Q: The target is the SUF system FeS cluster assembly SufBD core domain-containing protein from Muribaculaceae.

Target sequence: MGDNGTGNKRLVISQQERMALTIVHGAGCTKEERLPADIEIREGGSLEIVIVSLSGGDSAADGGFSLATDIRLTGENASCRIYGAAICKGNDGTEMKINVRHLAENCTSTQSFRTIASGNAKCGFHGKITVAPGAQRTEAYQESHGILLSENARIETLPQLEIYADDVKCSHGATIGKLDENQIFYMRSRGISEKNARDILLRAFVSPIIGMIHEDTDKERIGLHVDNLLISI

Starting nanobody, numbered sequentially along its chain: QVQLVESGGGLVQAGGSLRLSCAASGSTRIDILMGWYRQAPGKERELVAAILGSSTLKYYADSVKGRFTISRDNAKNTVYLQMNSLKPEDTAVYYCAALHLASPEDYWGQGTQVTVSS

Backbone model:
């Protein structure tokens, strides 16, 4: 639990190997898993990571949840997809630092994060994409979206692109805001109470990430914890 | 384009039960709010129950809580409304609706009559 993936952990995705990882922290966590600090993905290898951090687990999380990983796409046609969701309240602190480095041609990566913060929570996502010289035909996308539910909550999003090749498709984007008042009004005009409209919109906001959880039993279990958390937030 | 077809309405005695079905066809169903509305003669259409397709969250009008249950079978793209302990005031045309959360587009079925006799 205190190990945040620093130091002597390394993962290598072999040629043509496919791997999927689900990292759960807080509510819904049944087995502590840590993301290696250094990940190499070789030719044709593929890695999909889903990270879910939900406030309110059984164990105390002093200082909150912290994760840092450096992912290197070292062989041609390697791919990496990272999906993250965080729902934070109270005095939760989360920090996610993801660096994806494209070192070979024809590699693809995606980073997609969605954060809901309430109370005095502080949630950070620091995503970086580096495309080395010679890593031509790279496709790399990064997005981070956050919803603030209280005046004292903070979401920090620091996406960075460092592109040193010229035949690439890369983009990044980040938004932080409140629930869309137009969508709430719209749902109320259809007879849905403001409380229910809020719950629905928050759940739908994280559904794309929760839907990426590979194992169906984990997806269902985590989805229930999300539903219960959103009712009380 | 989404098409919705309701079935299961009919005449029932007070205290009885009915099960409504709403079969959906057309585009994807991810993150669409599916719901049941009803409209009694001379009254405005009101939401009865709703379910979000990607979760287990269910919402009910106060007047039907504990008596009605909404459920979903994603493999069949079908939403159900189990109506128990029916009362004469539940008499209405029941409509199935598909509501996009990010778009003003709503899709409605033709309605199915539910009549509860005393």
């Amino acid at each position: 639990m205190g190990d945040n993936g620093t130091g002597n952990k390394r993962l290598v995705i072999s040629q043509q190997e496919r791997m999927a990882l689900t990292i759960v922290h807080g509510a819904g966590c049944t087995k502590e898993e840590r993301l290696p600090a250094d990940i190499e993905i070789r030719e044709g290898g593929s890695l999909e990571i889903v990270i879910v951090s939900l406030s309110g687990g059984d164990s105390a999380a002093d200082g909150g949840f912290s994760l840092a990983t450096d992912i290197r796409l070292t062989g041609e046609n390697a791919s990496c997809r990272i999906y993250g969701a965080a729902i934070c309240k109270g005095n939760d602190g989360t920090e996610m630092k993801i660096n994806v480095r494209h070192l070979a041609e024809n590699c693809t990566s995606t980073q997609s994060f969605r954060t809901i913060a309430s109370g005095n929570a502080k949630c950070g996502f620091h995503g970086k994409i580096t495309v080395a010289p010679g890593a031509q035909r790279t496709e790399a996308y990064q997005e981070s979206h956050g919803i603030l539910l209280s005046e004292n909550a903070r979401i920090e999003t620091l996406p960075q692109l460092e592109i040193y090749a010229d035949d690439v498709k890369c983009s990044h984007g980040a938004t932080i805001g409140k629930l869309d008042e137009n969508q709430i009004f719209y749902m109320r005009s259809r007879g849905i109470s403001e409380k229910n409209a809020r719950d629905i919109l928050l759940r739908a906001f994280v559904s794309p990430i929760i839907g990426m959880i590979h194992e169906d039993t984990d997806k269902e279990r985590i989805g229930l914890h999300v539903d219960n958390l959103l009712i009380s937030i | 384009q989404v098409q919705l077809v309701e079935s299961g309405g009919g005449l029932v005695q007070a205290g009885g039960s009915l099960r409504l079905s709403c079969a959906a066809s057309g585009s994807t169903r991810i993150d669409i709010l599916m719901g049941w509305y009803r409209q009694a003669p001379g009254k405005e259409r009101e939401l009865v129950a709703a379910i979000l397709g990607s979760s287990t969250l269910k919402y009910y009008a106060d007047s039907v809580k504990g008596r009605f249950t909404i459920s979903r079978d994603n493999a069949k793209n079908t939403v159900y409304l189990q109506m128990n302990s029916l009362k004469p005031e539940d008499t209405a045309v029941y409509y199935c609706a598909a509501l996009h959360l990010a778009s003003p587009e709503d899709y409605w079925g033709q309605g199915t009559q539910v009549t509860v006799s005393s």

A: All structures here are computed models, so the binding outcomes are predictions, not measurements.

Q: Does L99M reduce the binder's affinity for the target?

A: No, predicted affinity seems steady. Leucine and methionine at this CDR3 position both rest against the target's Arg190. The binder's Leu33 gains contact with target Met187, while its Leu101 loses target Gln183 and Ile200, perhaps an even trade. Leu99 stays.

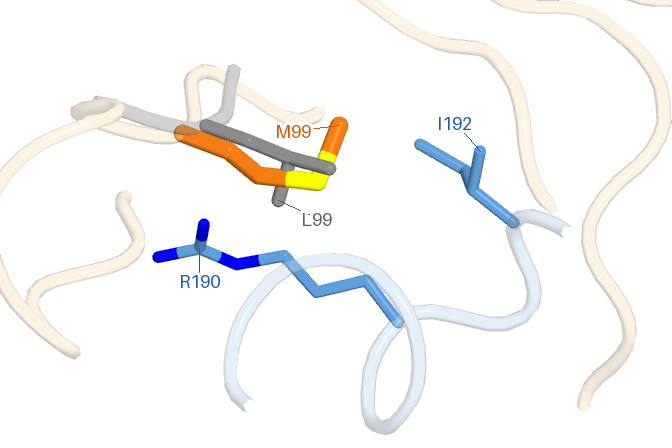
L99M, with the old side chain gray, the new one orange, and target Arg190 and Ile192 blue. The close-ups each come from a single predicted structure, whose polar contacts are dashed; a bond that most other predictions lack is treated as absent in the text.

Q: Could S55Q with L99W boost binding?

A: No, the pair is predicted to reduce it. The binder's Ser55, in CDR2, and Leu99 originally lean on target Arg203 and Arg190, respectively. Larger side chains may crowd these spots, but the candidate cannot be placed reliably.

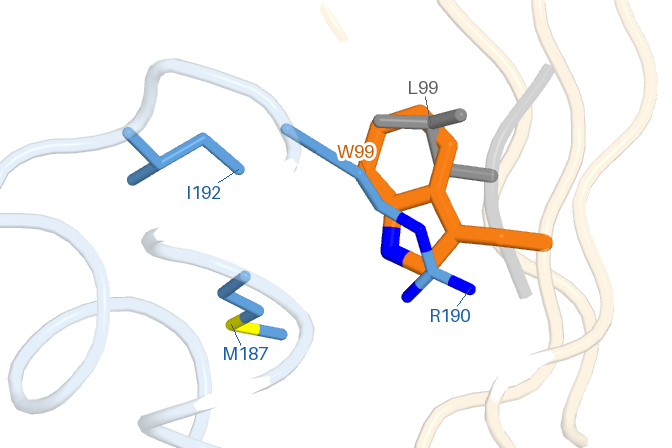
L99W near target Met187, Arg190 and Ile192.

Q: How does E105D look for binding?

A: Unremarkable, with predicted binding about unchanged. Either acidic residue at this CDR3 position only grazes target Arg190, which may be why shortening it matters little.

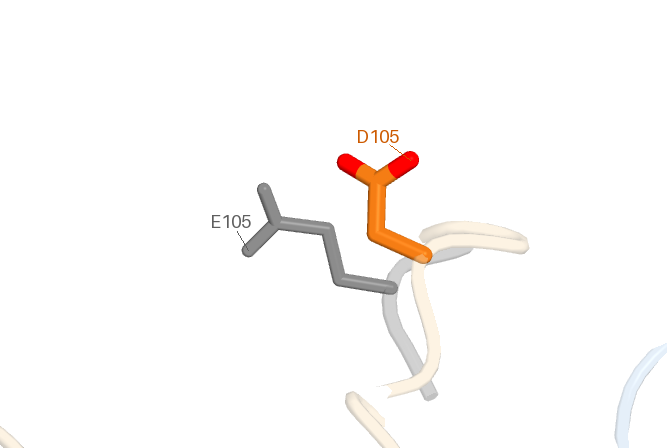
E105D, with no target residue close enough to be drawn.

Q: Does L52I give the target a stronger partner than the best design so far?

A: No, a roughly equivalent one in the model. In CDR2, isoleucine keeps leucine's contacts with target Arg203 and Ala204 and adds Ile200, while the binder's Leu57 loses target Asp227.

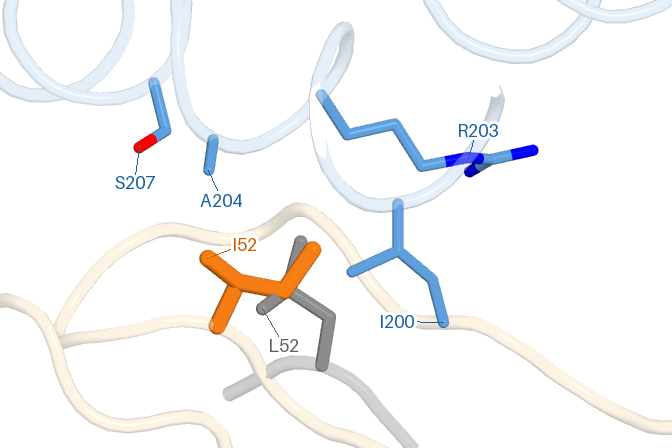
L52I among target Ile200, Arg203, Ala204 and Ser207.

Q: Does P104H reduce affinity?

A: No, computed affinity seems steady. Histidine in CDR3 keeps proline's contact with target Tyr186 and reaches Asn182. Other contacts form too, but the binder's Leu101 loses target Ile200, possibly offsetting them. The starting design remains the best so far.

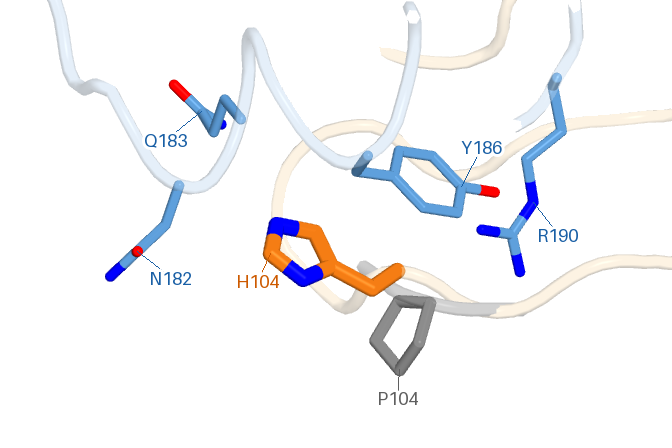
P104H beside target Asn182, Gln183, Tyr186 and Arg190.

Q: Could D31W with L99M boost binding?

A: No, predicted binding falls sharply. The binder's Asp31, in CDR1, originally skims target Ala204 and Ser207, and the new contacts are uncertain. Since L99M alone is tolerated, suspicion falls on the bulky tryptophan.

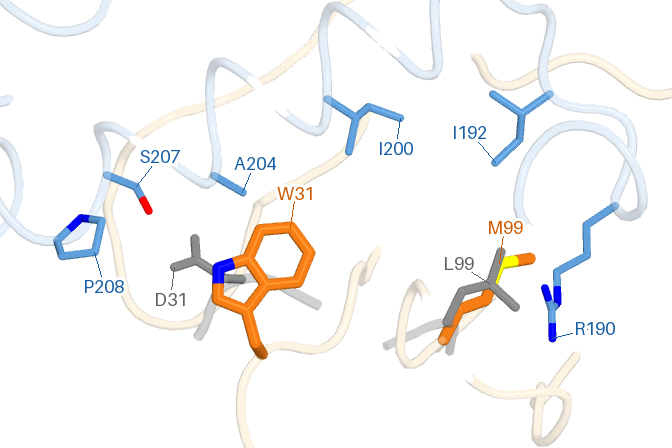
L99M and D31W with target Arg190, Ile192, Ile200, Ala204, Ser207 and Pro208.

Q: How do T56S, L101S and A102T look together?

A: Very poor; modelled binding deteriorates greatly, leaving no dependable complex. Originally, binder Thr56 hydrogen-bonds to target Asp227 and touches Leu224, binder Leu101 lies against target Met187 and Ile200, and binder Ala102 is peripheral. Lost nonpolar contact is plausible, but no substitution can be singled out.

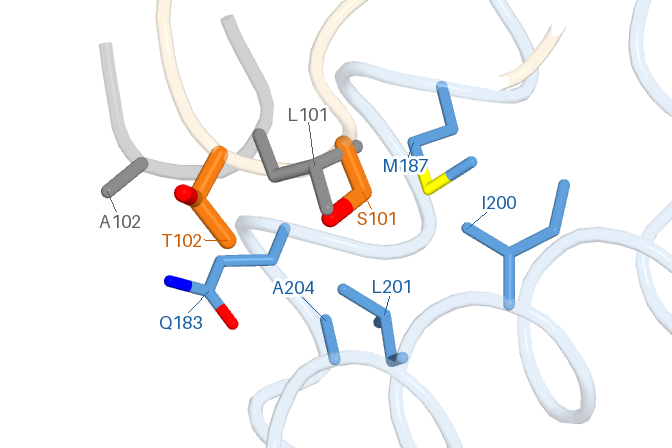
L101S and A102T near target Gln183, Met187, Ile200, Leu201 and Ala204.

Q: Does Y59N give the target a stronger partner?

A: Yes, a stronger one is predicted. Tyrosine in CDR2 lies against target Asn196, Asp199 and Ile200. Asparagine instead touches target Ile192 and hydrogen-bonds to Asn196 and the Ser193 backbone. A compact amide apparently suits this junction of loop and helix. Y59N carries forward.

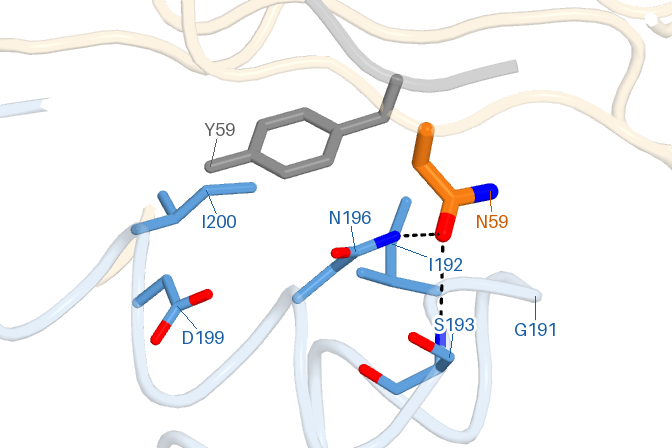
Y59N with target Gly191, Ile192, Ser193, Asn196, Asp199 and Ile200.

Q: Does L33M reduce affinity?

A: Yes, predicted affinity decreases. Leucine in CDR1 now spans target Ile192 and Ile200, whereas methionine trades Ile200 for Met187. The branched side chain may fit this hydrophobic patch better, and it stays.

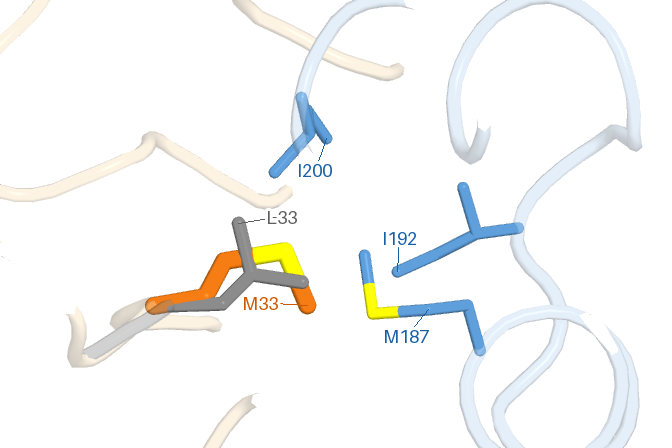
L33M beside target Met187, Ile192 and Ile200.

Q: Could S55I, S103W and E105I boost binding?

A: No, they are expected to reduce it greatly. Binder position 55 still meets target Arg203, and position 105 remains marginal. However, tryptophan loses the backbone hydrogen bond from binder Ser103 to target Arg190, and the binder's Thr56 loses its backbone bond to target Asp227. These losses may contribute, though the substitutions cannot be separated.

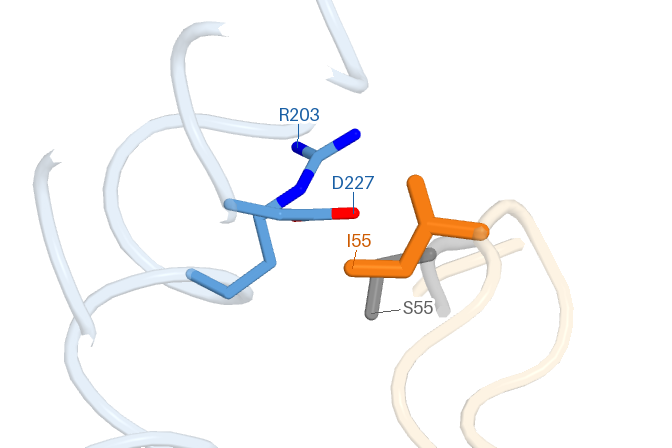
S55I near target Arg203 and Asp227.

Q: How does D31T look for binding?

A: Poor; predicted binding deteriorates severely. The binder's Asp31 only brushes target Ala204, and the threonine candidate has no trustworthy placement, so contacts do not explain the drop.

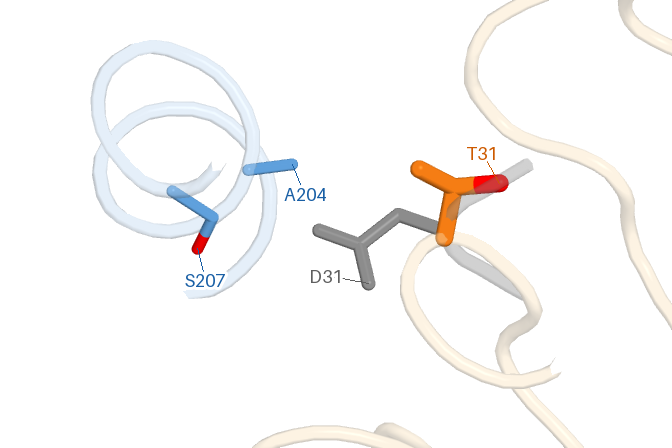
D31T beside target Ala204 and Ser207.

Q: Does D31N make a stronger partner than the best design so far?

A: Yes, a stronger one in the model. Where aspartate hardly engages, asparagine settles against target Ala204 and hydrogen-bonds to its backbone and to Ser207. Unlike a carboxylate, an amide can donate hydrogen bonds, which probably explains the gain. D31N is kept.

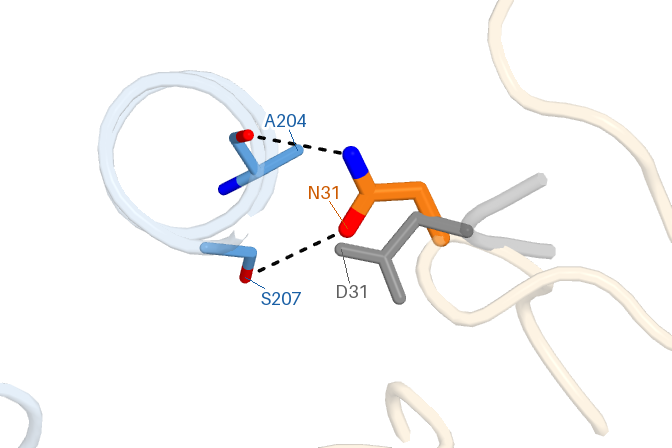
D31N beside target Ala204 and Ser207.

Q: Do H100D, P104M and D106M reduce affinity?

A: No, predicted affinity increases. CDR3 gives up its His100 backbone hydrogen bond and Asp106 salt bridge to target Arg190, and their replacements make little contact. Meanwhile, binder Met104 lies across target Gln183, Tyr186 and Met187, where proline has become marginal. That packing may outweigh the polar losses, but the credit belongs to the set, which carries forward.

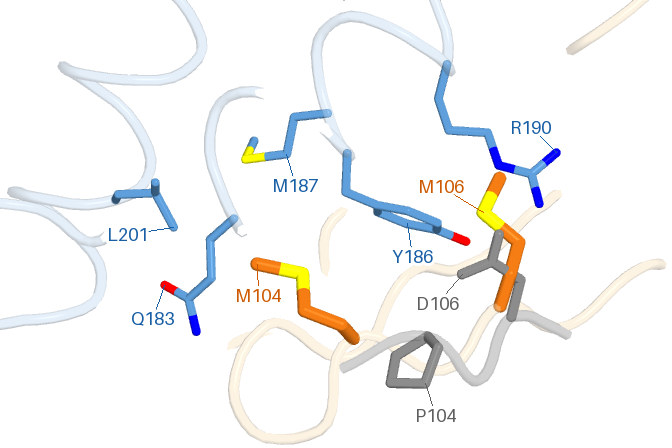
P104M and D106M, with the old binder laid onto the new pose, near target Gln183, Tyr186, Met187, Arg190 and Leu201.

Q: Could S54G with K58T boost binding?

A: Yes, a boost is predicted. In CDR2, Ser54 only skims target Arg203, whereas glycine hydrogen-bonds to it through the backbone, perhaps helped by its flexibility. Binder position 58 keeps its backbone bond to target Asn196. Both substitutions stay, their separate effects unknown.

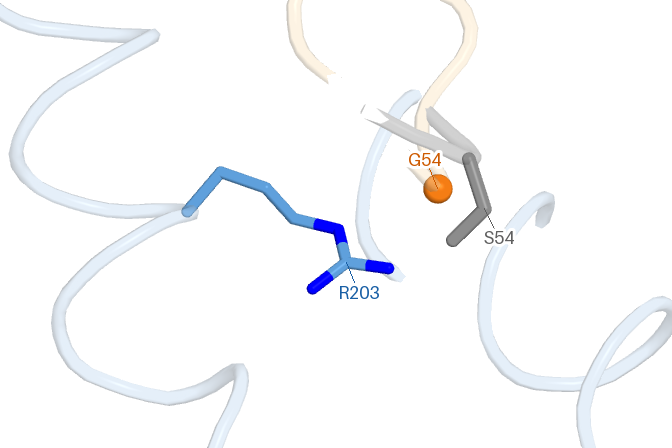
S54G beside target Arg203.

Q: How do I30G, L57I and N59Y look?

A: Very poor; computed binding deteriorates sharply. Glycine loses binder Ile30's contact with target Pro208, and binder Ile57 lacks leucine's reach to target Asp199, Ile200 and Ile231. The restored tyrosine hydrogen-bonds to target Asp199 instead of Ser193 and Asn196. That reversal probably hurts, given the Y59N result, but all three may contribute.

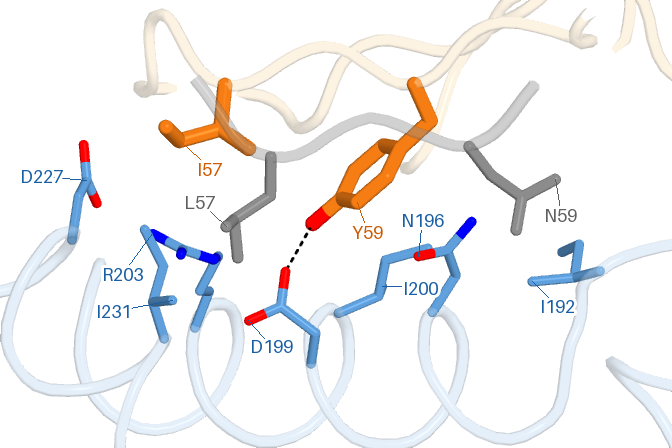
N59Y and L57I with target Ile192, Asn196, Asp199, Ile200, Arg203, Asp227 and Ile231.

Q: Do I30T, S55D and L57R give the target a stronger partner?

A: No, a much weaker one is predicted, with no reliable arrangement. In the best design so far, binder Ile30 meets target Pro208, binder Ser55 hydrogen-bonds to target Asp227, and binder Leu57 nestles by target Ile200 and Ile231. Aspartate might repel Asp227, and arginine might fit poorly beside the isoleucines.

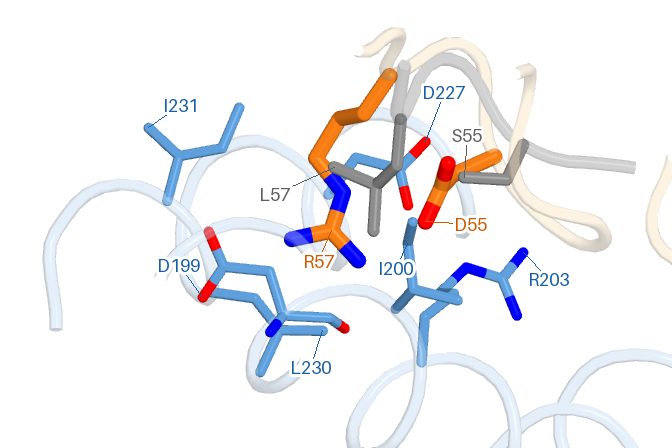
L57R and S55D, laid onto the earlier design's pose, near target Asp199, Ile200, Arg203, Asp227, Leu230 and Ile231.

Q: Does N31Q with L57I reduce affinity?

A: Yes, modelled affinity decreases. The binder's Gln31 keeps the hydrogen bond to the target's Ala204 backbone but loses the one to Ser207, and binder Ile57 loses target Ile231. The longer amide, the shifted branch or both could be responsible. Neither is kept.

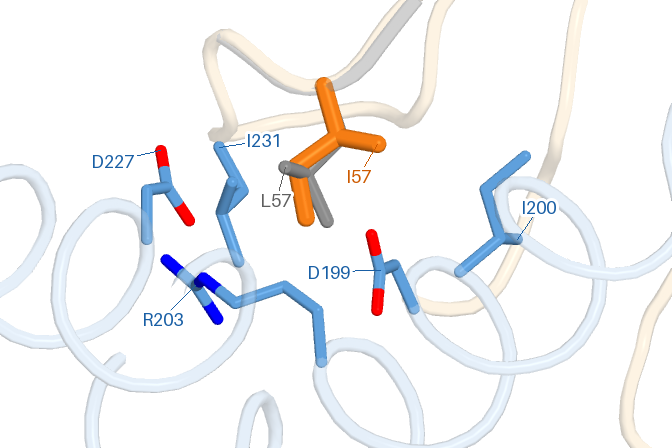
L57I among target Asp199, Ile200, Arg203, Asp227 and Ile231.

Q: Which design is best overall?

A: The one carrying D31N, S54G, K58T, Y59N, H100D, P104M and D106M. It is predicted to bind far better than the start, and its interface is modelled with confidence.

Final sequence: QVQLVESGGGLVQAGGSLRLSCAASGSTRINILMGWYRQAPGKERELVAAILGGSTLTNYADSVKGRFTISRDNAKNTVYLQMNSLKPEDTAVYYCAALDLASMEMYWGQGTQVTVSS

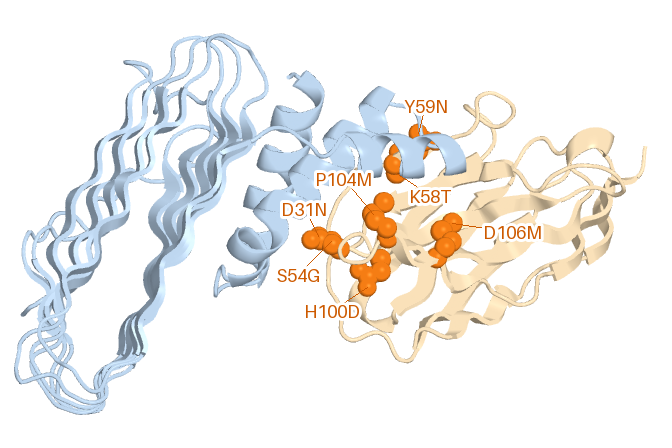
The whole final complex, with the target pale blue, the binder pale orange and side chains that differ from the start as orange spheres.

Q: What does this target want from a binder?

A: The predictions most clearly favor short amides at binder positions 31 and 59, each supported by a lone substitution. Asn31 hydrogen-bonds to target Ala204 and Ser207, and Asn59 to target Ser193 and Asn196.

The favored design surrounds these with nonpolar side chains. Its Leu33, Leu52 and Leu57 gather around target Ile200, its Ile30 meets target Pro208, and its Leu99, Leu101 and Met104 cover the target helix around Tyr186 and Met187. Small CDR2 residues add hydrogen bonds, Gly54 to target Arg203, and Ser55 and Thr56 to target Asp227. The binder's framework Tyr37 holds target Arg190, where a salt bridge appears dispensable.

The predictions disfavor threonine and probably tryptophan at binder position 31, methionine at 33 and a return to tyrosine at 59. Replacing the binder's Ile30, Ser55, Leu57 or Leu101 also looks risky, although that evidence comes only from combined substitutions.